Designing a minibinder against a lipoate--protein ligase

The target is a lipoate--protein ligase from a Spirochaetaceae bacterium, or possibly one domain of it. Enzymes of this family attach the cofactor lipoate to other proteins.

Target sequence: MRIETMGKPEGCKLLRVSVELSDPAGSDSLIGWISVRGDFFAVPEEGFEALGKSLSGVRVRDLAEVFETQARKLGIKTLGISGQALQSLIEGNFHGR

The starting design, a 71-residue minibinder: GIRYYRRVGDEDVPYDPSEEERAVAAEKAERFRAFLEENGIESASVELESEEGYPLRFEAPKNIVRVIFLQ

Co-folded model of the target and the binder:
């Protein structure tokens, strides 16, 4: 299932997320792929691409922890994006209210 | 400093932005420089989408931030 969502999580400017999730969509869904655009810095650029790919096979509920662990492991510095921001945007899409 | 370009095909050509474009790009370019300095990063590049709708690329070799307007 493909989900596209955008917003301004706490501490962030515009984030736009496209994600493929296993069915049914929920916090236990596996990430097939994730793509993030928006108003943030993440360097080095190639490392952030690798970070994104490393999230494939990760459950949505684990996204925040894995993102931060992988960013640290890969030496990626960010401003205006975080694992919690991405997880909140995706999980917020699950709530119809 | 800050230097401005527009991507035309495969090339980045010098560009004189409008007042609105410059205000948006300059603010983000200065934040990028500060971010690199705070993290001890000598050079880097990023692409972003501003809330104002400008797709921008920043490239920061030593002492200069190149801002490339991507449309």
């Amino acid at each position: 299932m493909r989900i596209e969502t955008m917003g301004k999580p706490e501490g962030c400017k515009l984030l736009r997320v496209s994600v493929e999730l296993s069915d049914p969509a929920g916090s236990d869904s596996l990430i097939g792929w994730i793509s993030v655009r928006g108003d943030f810095f993440a360097v080095p650029e190639e490392g952030f691409e690798a970070l994104g790919k490393s999230l494939s096979g990760v459950r949505v509920r684990d996204l925040a922890e894995v993102f931060e662990t992988q960013a640290r492991k890969l030496g990626i510095k960010t401003l205006g994006i975080s694992g919690q921001a991405l997880q909140s945007l995706i999980e917020g899409n699950f709530h119809g209210r | 400093g800050i230097r401005y370009y527009r991507r035309v095909g495969d090339e980045d050509v010098p560009y004189d932005p409008s007042e609105e474009e410059r205000a948006v790009a300059a603010e983000k370019a200065e934040r990028f420089r500060a971010f690199l300095e705070e993290n001890g990063i000598e050079s880097a590049s990023v692409e972003l989408e501003s809330e104002e709708g400008y797709p921008l690329r920043f490239e920061a070799p030593k002492n200069i931030v190149r801002v490339i307007f991507l449309q």

The site on the target comprises strand residues Arg37, Gly38, Phe41, Ala42, Val43, Lys77, Thr78 and Leu79, loop residues Lys8, Lys13, Leu14, Asp39 and Phe40, and Glu45 in a helix. The binder faces it mainly with its first helix, its third and fourth strands, and the loop between those strands. All structures and mutation effects here are computed, not measured. Each round mutates the incumbent, the best design so far, and is judged against it.

Round 1. S45A leaves predicted affinity about the same. Binder Ser45, in the third strand, makes a hydrogen bond to target Glu45, whereas alanine only grazes that residue and target Val43. The hydrogen bond appears dispensable, perhaps because water serves an exposed carboxylate equally well. The starting design remains the incumbent.

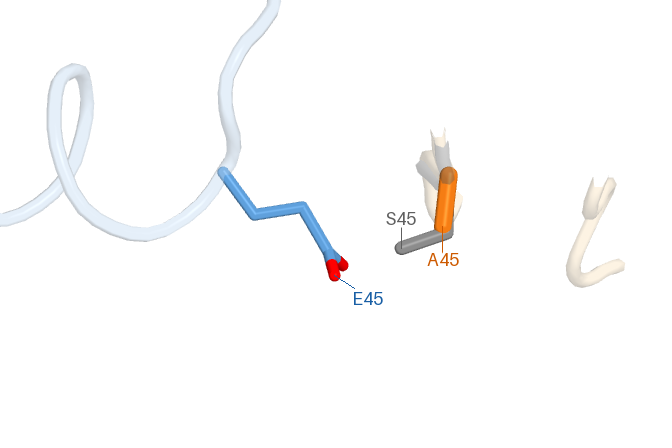
S45A beside target Glu45, with the old side chain in gray, the new one in orange and target residues in blue. Throughout, dashed lines are the polar contacts of just the one model drawn; some don't hold up in repeat predictions, and the text doesn't count them.

Round 2. R57V sharply decreases predicted affinity. Binder Arg57, in the fourth strand, forms a salt bridge with target Glu45, while the short, uncharged valine has no lasting contact. Binder Ser45 also loses its hydrogen bond, and binder Phe58 leaves target Phe41. The lost charge pair may contribute, but with several contacts shifting it need not be the whole cause. Arg57 stays.

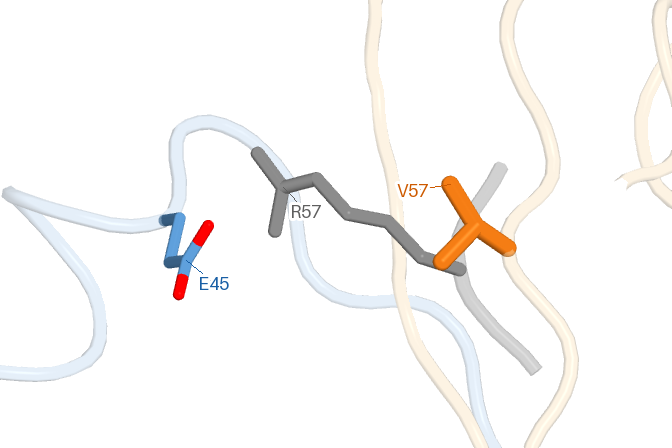
R57V with target Glu45.

Round 3. With F32M, predicted affinity is essentially unchanged. Position 32, in the binder's first helix, rests against target Phe41 as either phenylalanine or methionine, suggesting that a flexible hydrophobic side chain can stand in for the ring. Binder Glu51 gains contacts with target Lys13 and Leu14, while the contacts of binder Ser45 and Phe58 lapse. The incumbent keeps Phe32.

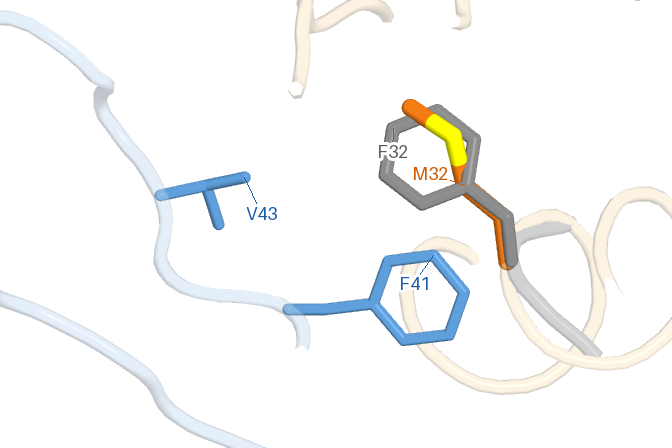
F32M with target Phe41 and Val43.

Round 4. F35I lowers predicted affinity. From the first helix, binder Phe35 spans target Phe41, Val43, Lys77, Thr78 and Leu79, but isoleucine reaches only Leu79. Hydrophobicity alone seems insufficient, as the smaller, branched side chain cannot cover the same surface. A new salt bridge between binder Glu27 and target Lys13 does not make up the difference, and Phe35 is retained.

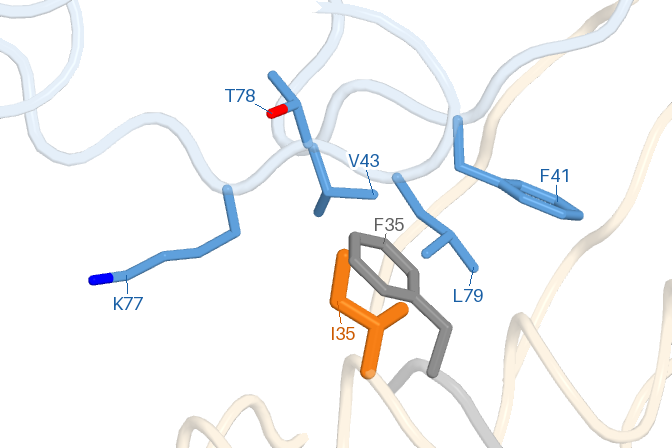
F35I with target Phe41, Val43, Lys77, Thr78 and Leu79.

Round 5. F35D causes a large decrease in predicted affinity. The variant cannot be placed reliably on the target, so its contacts are unknown. Aspartate removes the broad ring and brings a charge to a largely nonpolar patch, where shedding its water would probably be costly. The mutation is discarded.

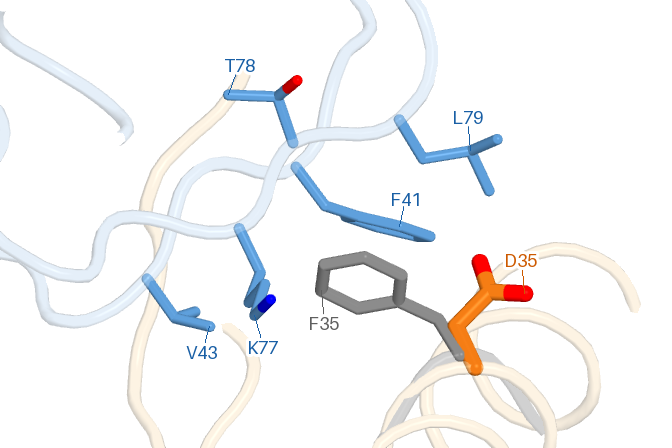
F35D, overlaid on the earlier design's pose, with target Phe41, Val43, Lys77, Thr78 and Leu79.

Round 6. S45V makes no appreciable difference to predicted affinity, and the incumbent stands. Valine gives up the serine's hydrogen bond to target Glu45 and holds no contact of its own. The salt bridge from binder Arg57 also disappears, while binder Glu51 gains contacts with target Lys13 and Asp39. Since the bridge can go without a net penalty, its loss alone does not explain round 2.

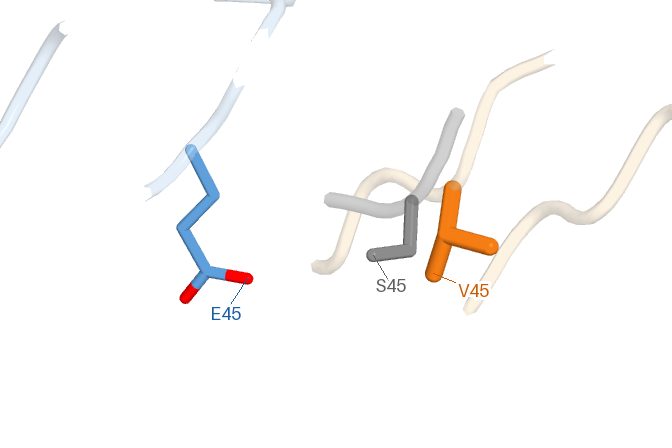
S45V with target Glu45.

Round 7. L48I increases predicted affinity. Both side chains lie against target Phe41 from the binder's third strand, and the new contacts arise nearby. Binder Glu47 gains a backbone hydrogen bond to target Glu45, and binder Glu51 gains one to target Asp39, plus a hydrogen bond to the backbone of target Leu14. Isoleucine favors strand geometry more than leucine does, which may settle this segment against the target. This variant becomes the incumbent.

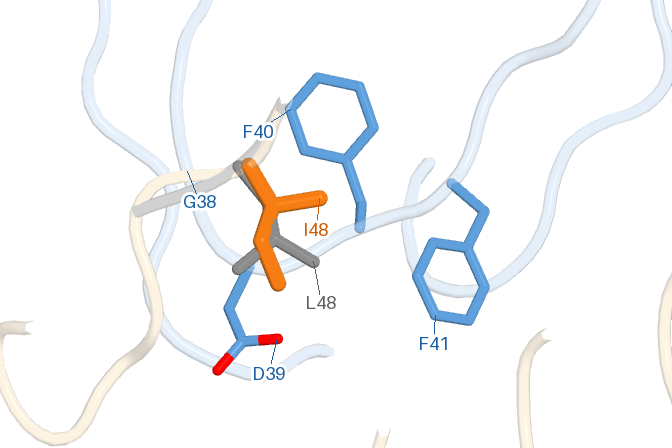
L48I with target Gly38, Asp39, Phe40 and Phe41.

Round 8. After N63G, predicted affinity holds about level. Position 63 lies in a binder loop and has no persistent contact with the target as asparagine or glycine, so there is little at the interface to change. Asn63 stays.

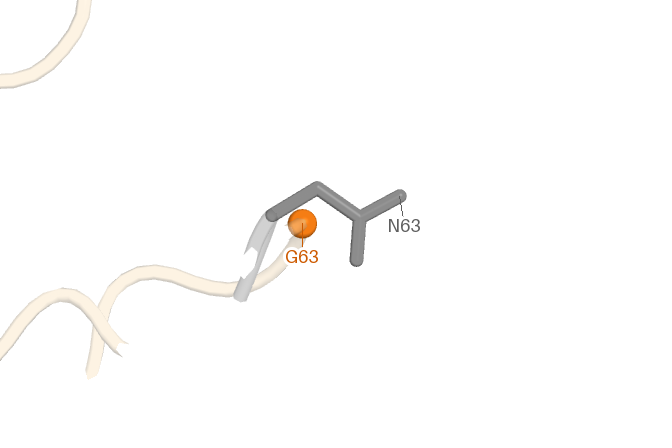
N63G, with no target residue near enough to be drawn.

Round 9. E38S leaves predicted affinity much as it was. Binder Glu38 belongs to the first helix, but neither it nor serine engages the target consistently. Its charge seems unimportant to the interface, and the mutation is not carried forward.

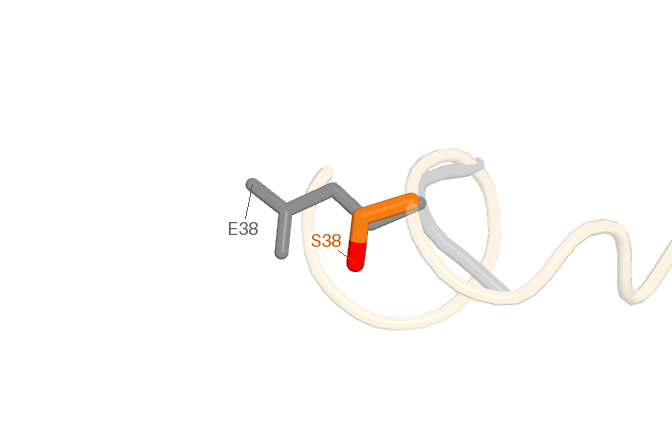
E38S, which has no target residue within drawing range.

Round 10. F32I, I41M, E49Q and E52R together make predicted affinity far lower, and no dependable pose emerges. In the incumbent, binder Phe32 meets target Phe41, and the binder's loop residue Ile41 meets target Lys77. Binder Glu49, in the third strand, forms salt bridges with target Arg16 and Arg37 and backbone hydrogen bonds with target Gly38 and Asp39. Glutamine could keep the backbone bonds but not the charge pairs. Even reversing the charge of binder Glu52, in a loop near target Asp39, does not rescue the set. No single mutation can be blamed, and all are dropped.

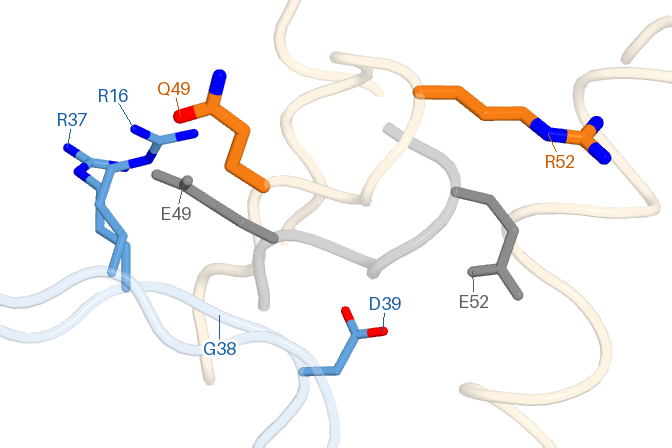
E49Q and E52R with target Arg16, Arg37, Gly38 and Asp39.

Round 11. Predicted affinity decreases with F58Y. Binder Phe58 touches target Phe41 from the fourth strand, whereas tyrosine does not maintain contact, and binder Glu51 loses its hydrogen bonds to target Leu14 and Asp39. The added hydroxyl may fit poorly in these nonpolar surroundings and shift the neighboring loop. The incumbent keeps Phe58.

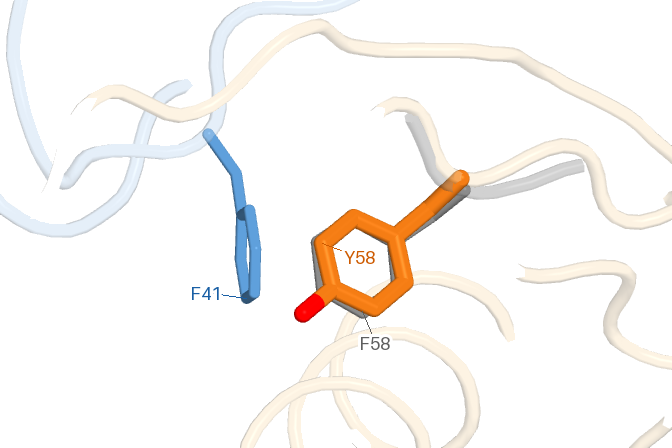
F58Y with target Phe41.

Round 12. F32K, E47A, E52Q and F58Y combine to lower predicted affinity greatly, leaving the binder's placement uncertain. The set removes binder Glu47 and Glu52 from near the like charges of target Glu45 and Asp39, but it also alters two rings that contact target Phe41. F58Y is unfavorable alone, and a charged lysine beside that hydrophobic residue plausibly adds to the cost. None is adopted.

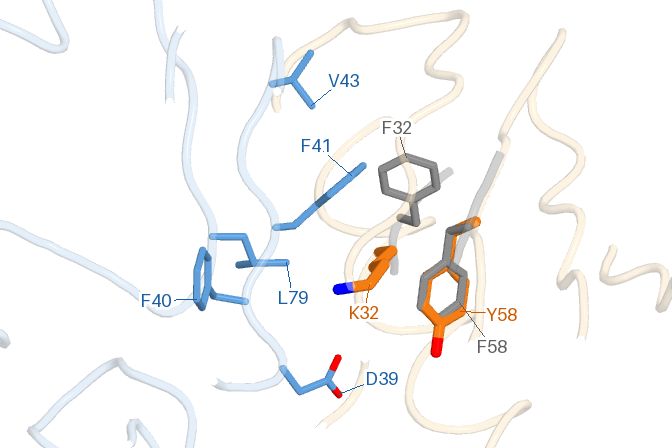
F32K and F58Y with target Asp39, Phe40, Phe41, Val43 and Leu79.

Round 13. E51F produces a steep decrease in predicted affinity. From its loop, binder Glu51 forms a salt bridge with target Lys8 and hydrogen bonds with target Leu14 and Asp39. The variant has no trustworthy pose, but a bulky ring that cannot hydrogen-bond is likely a poor match for this polar corner. Glu51 remains.

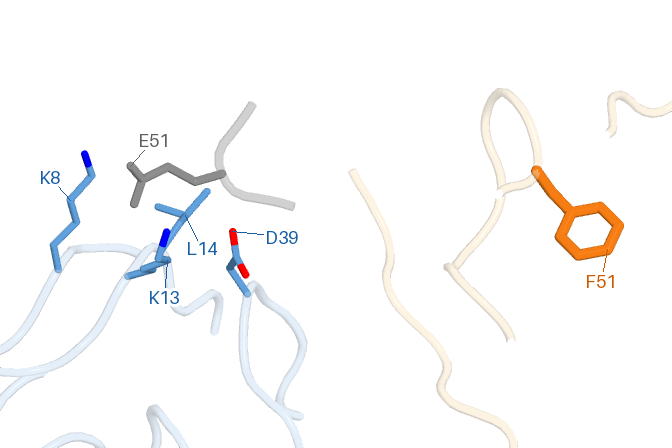
E51F, overlaid on the earlier design's pose, with target Lys8, Lys13, Leu14 and Asp39.

Round 14. With E47Y, S50T, Y54L and P61A, predicted affinity is higher. Tyrosine at binder position 47 gives up the backbone hydrogen bond to target Glu45 but removes a like-charge pairing with it, and only brushes that residue and target Phe40. Binder Thr50, also in the third strand, grazes target Asp39 as serine did. Positions 54 and 61, in the fourth strand, have no regular target contact before or after. In the helix, binder Arg31 now meets target Phe41, and binder Phe32 reaches target Val43. Reduced repulsion or a better-formed sheet could be responsible, but no mutation is isolated. All four enter the new incumbent.

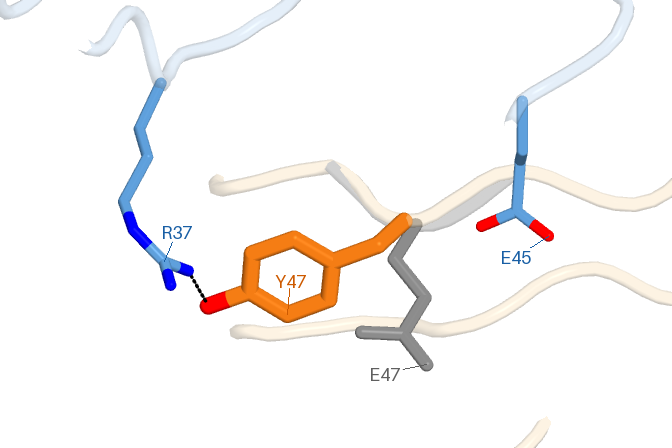
E47Y with target Arg37 and Glu45.

Round 15. I48Y leaves predicted affinity roughly steady. Tyrosine preserves the contact with target Phe41 and extends to target Asp39, forming a hydrogen bond. That bond may only repay the water it displaces. Like isoleucine, tyrosine is comfortable in a strand, which fits the reading of round 7. The incumbent retains Ile48.

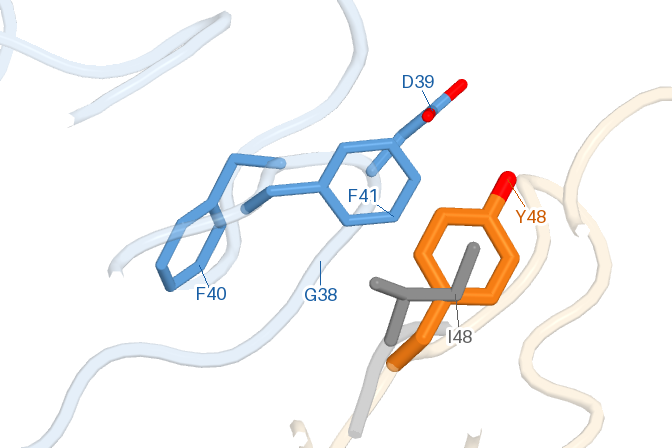
I48Y with target Gly38, Asp39, Phe40 and Phe41.

Round 16. Under I41Q, V46L, I48E and E49H, predicted affinity decreases severely, and the complex cannot be modelled with confidence. Binder Ile41 only skims target Val43 and Lys77, but binder Val46 and Ile48 both sit against target Phe41, and binder Glu49 pairs with target Arg37. Placing a carboxylate by the ring and losing the salt bridge are both plausible costs, though they cannot be separated. The set is discarded.

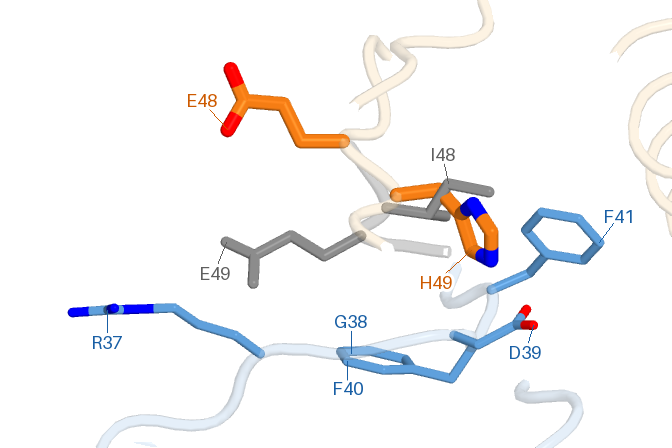
E49H and I48E with target Arg37, Gly38, Asp39, Phe40 and Phe41.

Round 17. E51Q has little effect on predicted affinity. Glutamine loses the salt bridge to target Lys8 and the contact with target Leu14, but it still touches target Lys8 and Lys13 and keeps the backbone hydrogen bond to target Asp39. It also removes the like charge near Asp39, so the effects may cancel. Taken with round 13, this suggests that size and polarity matter more here than charge. Glu51 is kept.

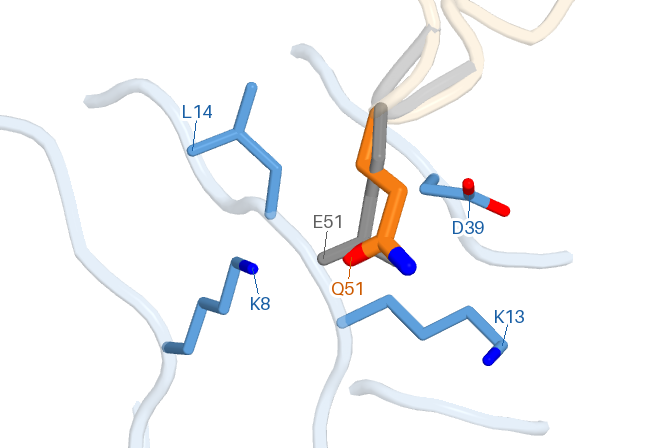
E51Q with target Lys8, Lys13, Leu14 and Asp39.

Round 18. L36D gives lower predicted affinity. Binder Leu36, in the first helix, makes only glancing contact with target Val43, and aspartate makes none that lasts. So small a change hardly explains the result. Aspartate may instead weaken the helix or its packing within the binder. Leu36 stays.

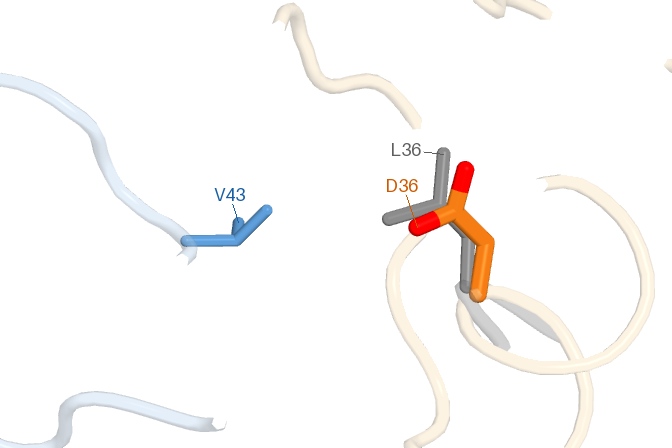
L36D with target Val43.

The best design overall is the incumbent from round 14, carrying E47Y, L48I, S50T, Y54L and P61A. Its interface is modelled with confidence, and its predicted affinity is much higher than that of the starting design.

Final sequence: GIRYYRRVGDEDVPYDPSEEERAVAAEKAERFRAFLEENGIESASVYIETEEGLPLRFEAAKNIVRVIFLQ

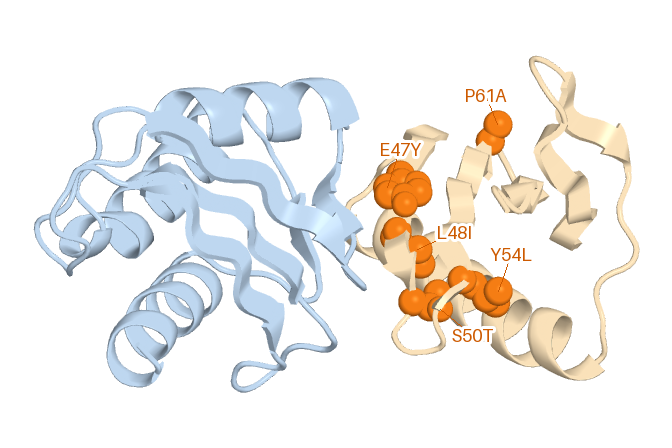
The whole final complex, with the target in pale blue, the binder in pale orange and the side chains that differ from the start as orange spheres.

The predictions favor a hydrophobic cluster around target Phe41, built from binder Phe32, Phe35, Val46, Ile48 and Phe58. Position 35 does best with the broad ring that also covers target Val43, Lys77, Thr78 and Leu79, and position 58 prefers phenylalanine to tyrosine. There is more freedom at position 32, which accepts methionine, and at position 48, where isoleucine or tyrosine serves.

Around this cluster, the favored design has polar partners. Binder Glu49 pairs its backbone with target Gly38 and Asp39 and its charge with target Arg37, although it is never mutated alone. Position 51 suits glutamate or glutamine near target Lys8, and Arg57 is preferred to valine opposite target Glu45. Binder positions 38, 45 and 63 tolerate the substitutions tried. The predictions argue against a smaller or charged side chain at binder position 35, aspartate at 36 and a bulky hydrophobic ring at 51, and, less directly, against charges at positions 32 and 48 beside target Phe41.